# Reading a cupin minibinder, side chain by side chain

The starting design was a 74-residue minibinder against a cupin from Actinomycetes.

Target sequence: MTDIDVIAREHLSAAGSATHGRSAAMVAQDGPLRQTVLALRAGSVLGEHNAPLAASIYVLEGSVTVVSASGRLVVNENQLEIIPQERHSVEANEDSVFLLTAVTETHLDSGSSKA

Starting binder: DYLEIYVVDREVKKDGTKIYTVKTEGITYYLKLDKNNTITEAKSEKGEDAFDFAVYFMLLFEMPKSGKYTYRVN

Co-folded model of the target and the binder:
């Protein structure tokens, strides 16, 4: 059992004292399903990366903006939004902690390329 | 599309610390997670901050072995 409220408070505190204003941990994993708690100090950014097959962001405290080629999407406390399936970044509008949920497809290859 | 990721090495210390050496797109990353899977170090081979990559890499942190992995991406 994972207490998200406790984990969120811990990471929000850790981000506040971290050199780069960020703290994160994987909190749930079940095959392709992954959930990570992230905290960002105001003005900090989770940099641009390729999108997983499907992902959502749920803001536990604070406010963030998801930035992608499709535009900017503000996600406030207690809001859940689907993350665009394109490269994106997350900007903290204030001290924030959020839950990223992702579905991914990972393949272990035995040293052979299969295009 | 797929992203190719090579877990070059994985060490799990007695205290639960996990240390990964990971290569993707020609760049090697060094990642450290504590017993609670909190990112405690993330840097490229050039010493540049790699926190963002570490967040996305955590999809592989339970893989027991070195090996080549692919992710489906857009």
């Amino acid at each position: 059992m994972t207490d998200i409220d406790v984990i969120a408070r811990e990471h929000l505190s850790a981000a506040g004292s971290a050199t780069h204003g960020r703290s994160a941990a994987m909190v749930a994993q079940d095959g392709p399903l992954r959930q990570t708690v992230l905290a960002l100090r105001a003005g900090s950014v989770l940099g641009e990366h390729n999108a997983p097959l499907a992902a959502s962001i749920y803001v536990l405290e604070g406010s963030v903006t998801v930035v992608s080629a499709s535009g900017r999407l503000v996600v406030n406390e207690n809001q859940l939004e689907i993350i665009p399936q394109e490269r994106h970044s997350v900007e903290a509008n204030e001290d924030s902690v959020f839950l990223l949920t992702a579905v991914t497809e990972t393949h272990l290859d035995s040293g052979s390329s299969k295009a | 599309d797929y992203l190719e990721i090579y877990v070059v090495d994985r060490e799990v210390k007695k205290d639960g610390t996990k240390i990964y050496t990971v290569k993707t797109e020609g760049i090697t990353y060094y990642l450290k997670l504590d017993k609670n899977n909190t990112i405690t170090e993330a840097k490229s081979e050039k010493g540049e901050d790699a926190f963002d990559f570490a967040v996305y890499f955590m999809l592989l942190f339970e893989m027991p072995k070195s090996g080549k992995y692919t992710y489906r991406v857009n």

All structures and binding effects here were predicted rather than measured, and they could be mistaken.

The binder's helix lay across the target's strands, with F51, V55, M58 and L59 supplying nonpolar surface and Y56 resting on target H49. Binder D49 and D52 formed salt bridges with target R22. On one side, binder loop residues N37 and I39 paired backbones with target M26 and A24. On the other, the binder's fifth strand ran along the target's tail, from E105 to D109.

Each round modified the best design so far, called the template.

## Round 1: F51D

The predicted call on F51D, in the helix, was worse than the template. The phenylalanine had covered target R22, S23 and A24, whereas aspartate reached only R22. It formed a salt bridge there, which apparently could not replace the ring's broader packing.

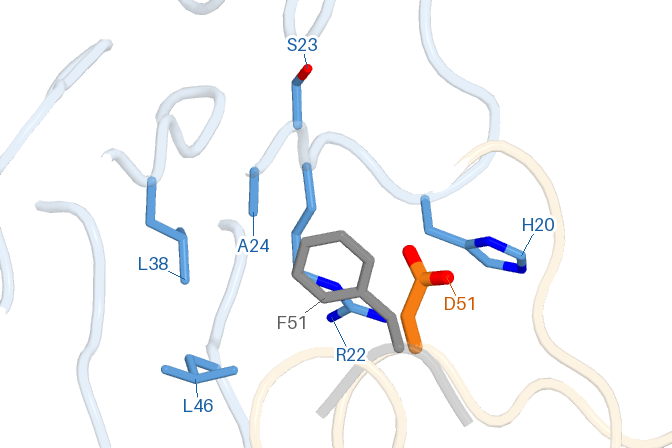
F51D near target R22, S23 and A24, with the old side chain in gray, the new one in orange and target residues in blue. Only one of the repeated predictions is pictured each time, with dashes for its possible hydrogen bonds; some don't hold up in repeat predictions, and the text doesn't count them.

## Round 2: M58F

The helix change M58F left predicted affinity about the same. Methionine had touched target A25 and M26, and the ring kept only M26, which binder M63 now also met. Extra bulk brought no clear benefit, and M58 stayed.

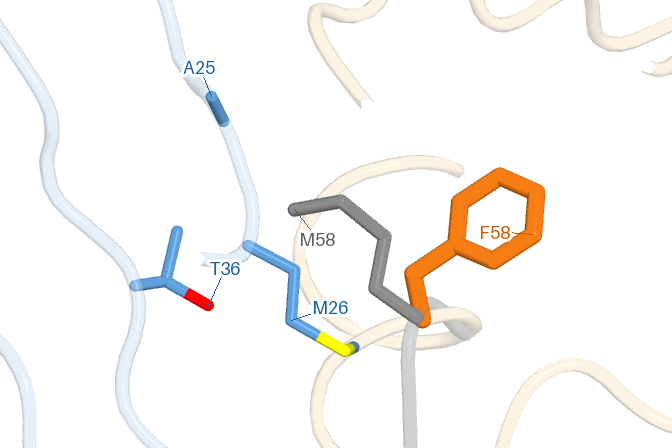
M58F beside target A25, M26 and T36.

## Round 3: M58L and V73I

The binder with M58L and V73I was a comparable predicted hit, so the template stood. Leucine retained target M26 but lost A25, while isoleucine in the fifth strand gave up valine's steady contact with target N50. Position 58 seemed to accept several hydrophobic shapes.

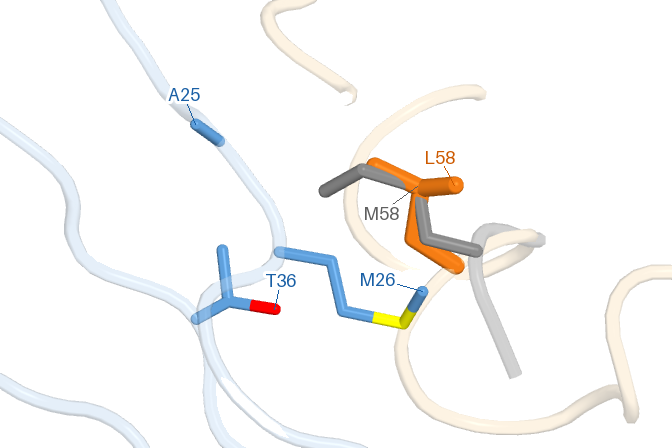
M58L beside target A25, M26 and T36.

## Round 4: V55A and L59T

The variant with V55A and L59T performed on par with the template in the model and was not kept. Valine had rested on target L38 and L46, and leucine on target R34. Both smaller helix residues only grazed the target, so the contacts do not explain why this cost so little.

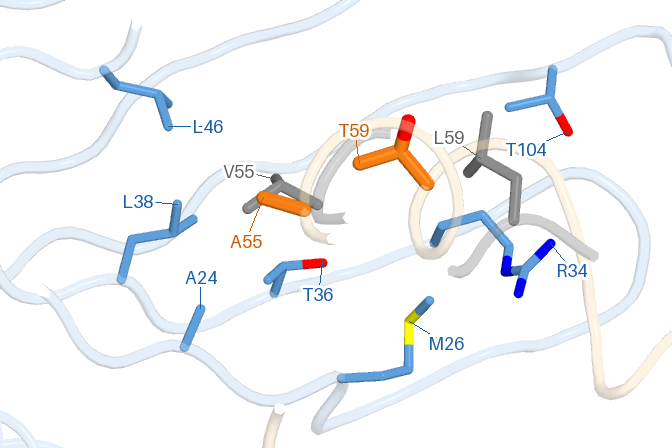
V55A and L59T among target R34, T36, L38 and L46.

## Round 5: D52L

For D52L, in the helix, the predicted call was far worse. Aspartate had paired with target R22, leaned on L46 and G47, and hydrogen-bonded to the G47 backbone. The leucine variant could not be placed reliably, leaving its contacts unknown. A greasy side chain plausibly suited this polar spot poorly.

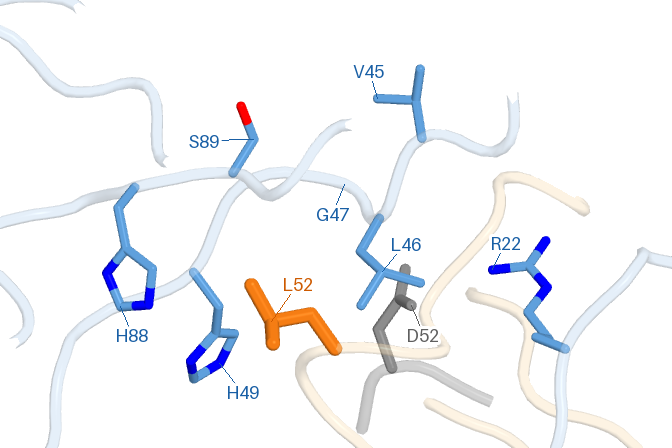
D52L with target R22, L46 and G47.

## Round 6: D52S

D52S did not appreciably alter predicted affinity, and the template kept its aspartate. Serine lost the salt bridge to target R22 but preserved the hydrogen bond to the target's G47 backbone. Together with the leucine result, this suggested that being small and able to hydrogen-bond mattered more here than charge.

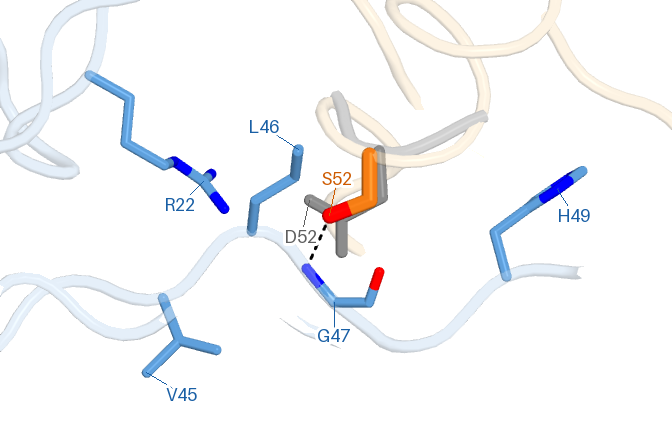
D52S with target R22, L46 and G47.

## Round 7: Y71Q

With Y71Q in the fifth strand, the binder was a stronger predicted hit and became the template. Tyrosine had simply rested against target T106. Glutamine packed against target T104 and E105 and hydrogen-bonded to T106 and the backbones of E105 and T106. Its flexible amide probably suited the loop's exposed polar groups, even though binder R72 lost its salt bridge and backbone bond to target E105.

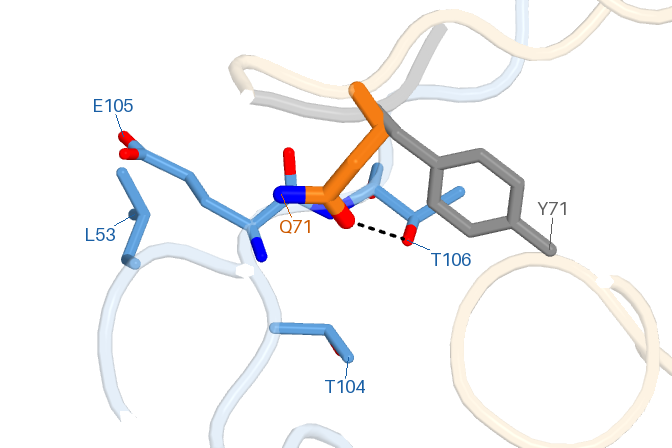
Y71Q alongside target T104, E105 and T106.

## Round 8: K68T

Against the target, the K68T variant was predicted to perform worse than the new template. This fifth-strand lysine had held target D109 through packing, a salt bridge and backbone pairing. Threonine made no lasting contact, perhaps because it lacked both the reach and the positive charge.

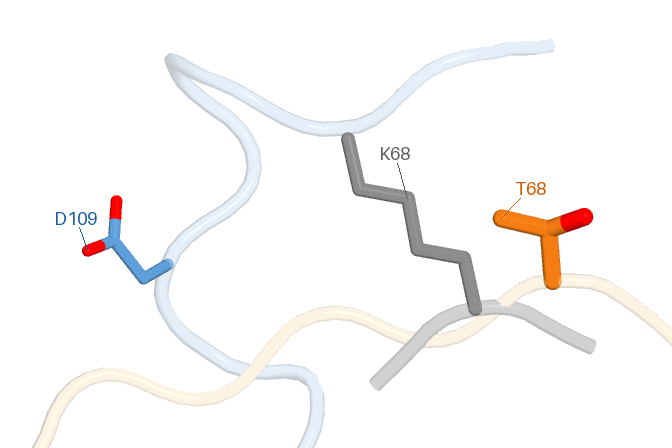
K68T next to target D109.

## Round 9: F51V and T70G

The computed call on F51V with T70G was worse. In the helix, phenylalanine had spanned target R22, S23, A24 and L38, but valine touched only R22. In the fifth strand, glycine lost threonine's backbone pairing with target H107. Either reduced packing or a floppier strand could have been responsible.

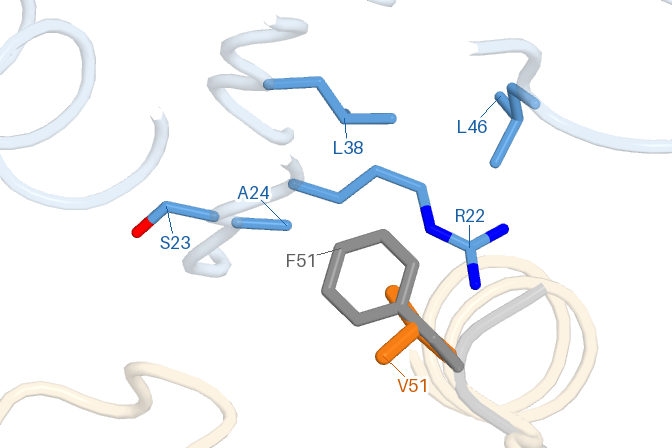
F51V facing target R22, S23, A24 and L38.

## Round 10: D1S and Y69F

Together, D1S and Y69F increased predicted affinity, and both entered the template. The binder's first residue went from having no stable contact to brushing target N50. In the fifth strand, the ring at 69 lost its hydroxyl and traded target T106 and L108 for D109, G111 and S112. Neither change was tried alone, so the gain belongs to the pair.

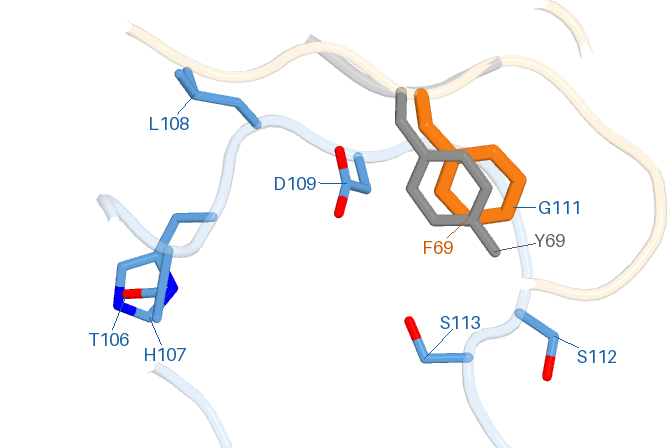
Y69F along target T106, L108, D109, G111 and S112.

## Round 11: T38L

The binder with the loop change T38L was a weaker predicted hit than the template. Threonine had sat against target H11, while leucine met target A25 instead. Between two binder residues that paired with the target's backbone, a small, beta-branched side chain may have better supported an extended shape.

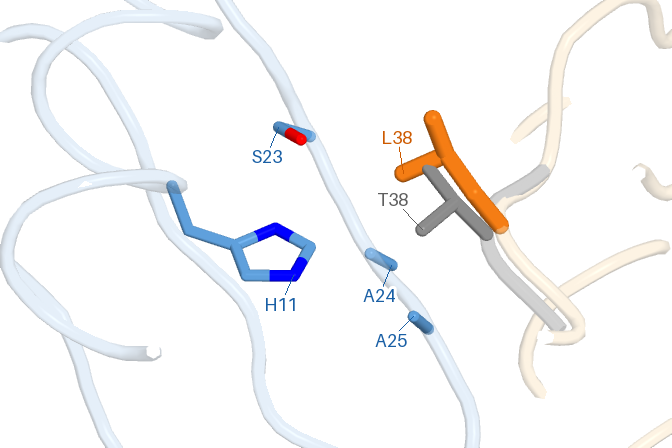
T38L near target H11, A24 and A25.

## Round 12: Y56W

The helix variant Y56W performed far worse than the template in the prediction. Tyrosine had packed against target L46 and H49, and tryptophan kept only H49. Binder R72 also lost target L53. The larger double ring may have fitted poorly, although these modest contact losses do not fully account for so large a drop.

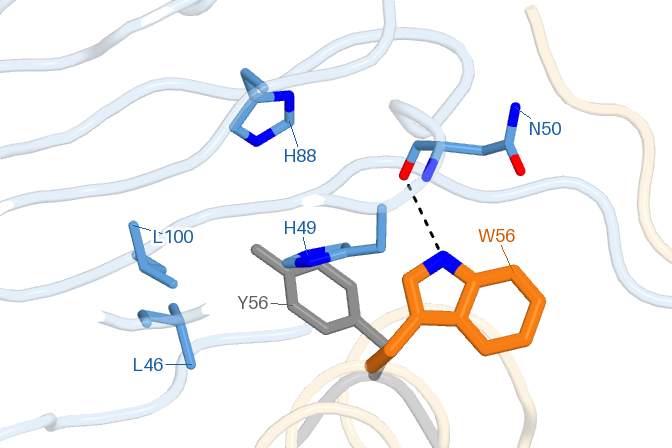
Y56W among target L46, H49 and H88.

## Round 13: V73Y and N74Y

For V73Y and N74Y, at the binder's C-terminus, the predicted call was worse. The tyrosines maintained contacts with target N50 and Q85, but position 74 exchanged its backbone pairing with target A51 for packing. Binder Q71 also stopped packing against target T104 and E105, suggesting that the bulky pair disturbed the strand's seating.

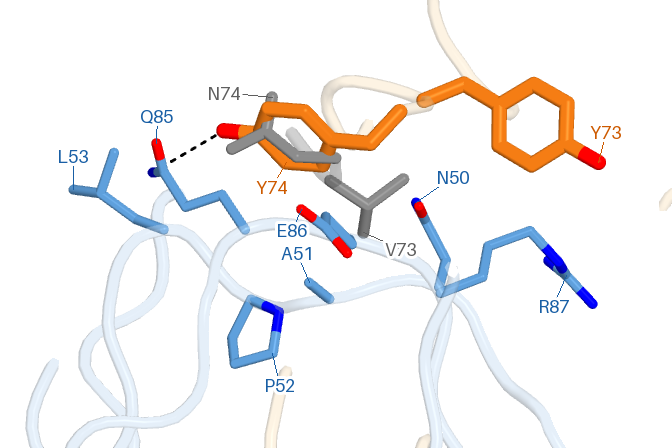
V73Y and N74Y around target N50, A51 and Q85.

## Round 14: R72I

Within the fifth strand, R72I decreased predicted affinity. Arginine had lain against target L53 and E105, which isoleucine only skimmed. A long, positive side chain probably suited this partly acidic patch better, although the template had no salt bridge there to lose.

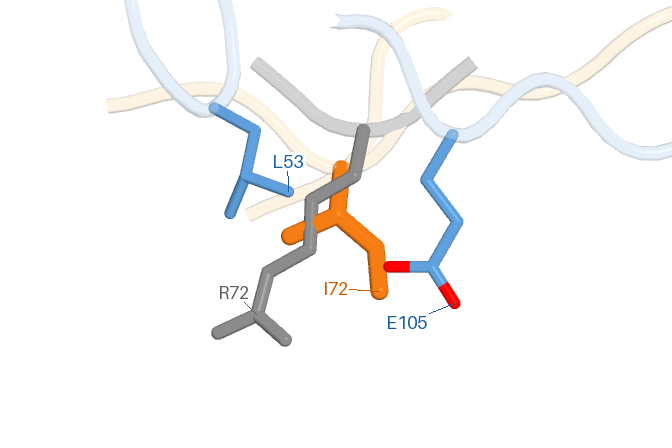
R72I beside target L53 and E105.

## Round 15: R10K and N37G

The binder with R10K and N37G was a far weaker predicted hit. Position 10, in the first strand, made no steady target contact with either residue. In the loop, glycine kept the backbone bond to target M26 but lost asparagine's packing on it, and binder R72 came away from target L53 and E105. A looser loop is one possible cause, but the two changes cannot be separated.

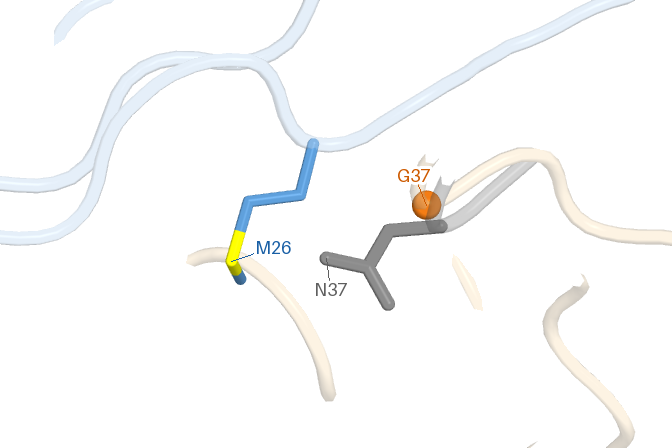
N37G next to target M26.

## Round 16: E62G

The E62G variant was predicted to perform better than the template and replaced it. In the loop after the helix, glutamate had only brushed target Q29, G31 and R34, and glycine sat just as lightly by target M26, Q29 and R34. These contacts explain little. Binder F51 did regain target L38, so added flexibility may have let the helix settle.

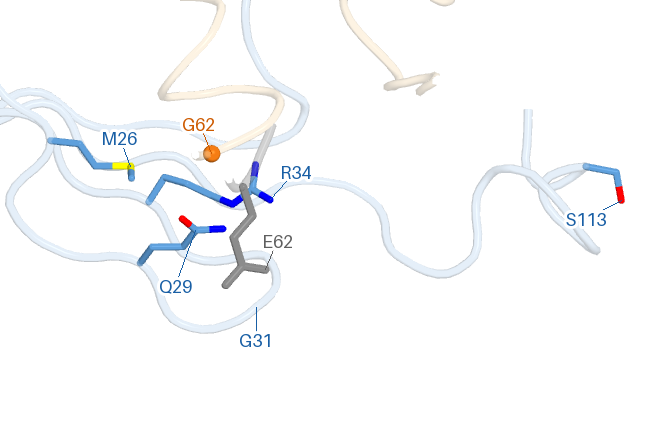
E62G near target M26, Q29, G31 and R34.

## Round 17: L59F

The predicted call on L59F, in the helix, was worse. Leucine had nestled against target R34, T36, L100 and A102, with its backbone hydrogen-bonded to R34. Phenylalanine kept target L100 and A102 and reached P52 and A55, but gave up R34 and T36. Binder Y56 also lost its hydrogen bond to target H88, hinting that the ring shifted the helix.

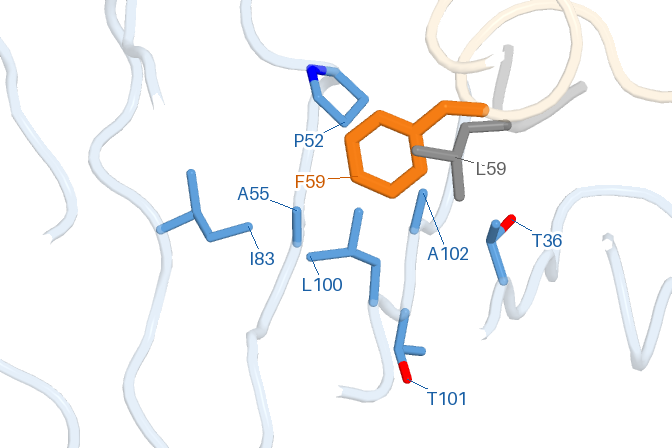
L59F among target T36, P52, A55, L100 and A102.

## What this target wants

The best design came from round 16. It carried D1S, E62G, Y69F and Y71Q and was predicted to be far better than the start, with a confidently modelled interface.

Final binder: SYLEIYVVDREVKKDGTKIYTVKTEGITYYLKLDKNNTITEAKSEKGEDAFDFAVYFMLLFGMPKSGKFTQRVN

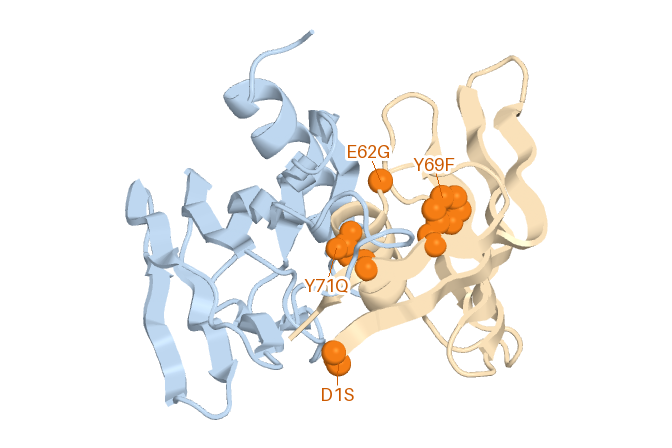
The final complex, with the target in pale blue, the binder in pale orange and side chains that differ from the start as orange spheres.

In the binder's helix, the predictions favor phenylalanine at 51 over target R22 to A24, a small hydrogen-bonding residue at 52 for target G47, and tyrosine at 56 against target L46, H49 and H88. Position 58 tolerated different hydrophobic residues, and 55 and 59 tolerated shrinking together. Larger rings at 56 or 59, leucine at 52 and aspartate at 51 are best avoided.

Around the helix, they favor keeping the binder's N37 to I39 loop paired with the target strand, with threonine at 38, and placing glycine at 62. Along the target's tail, they favor glutamine at binder position 71 and long, positive side chains at 68 and 72, although K68 had no steady contact in the final model. Serine at 1 and phenylalanine at 69 were favored as a pair, while two bulky aromatics at 73 and 74 were disfavored.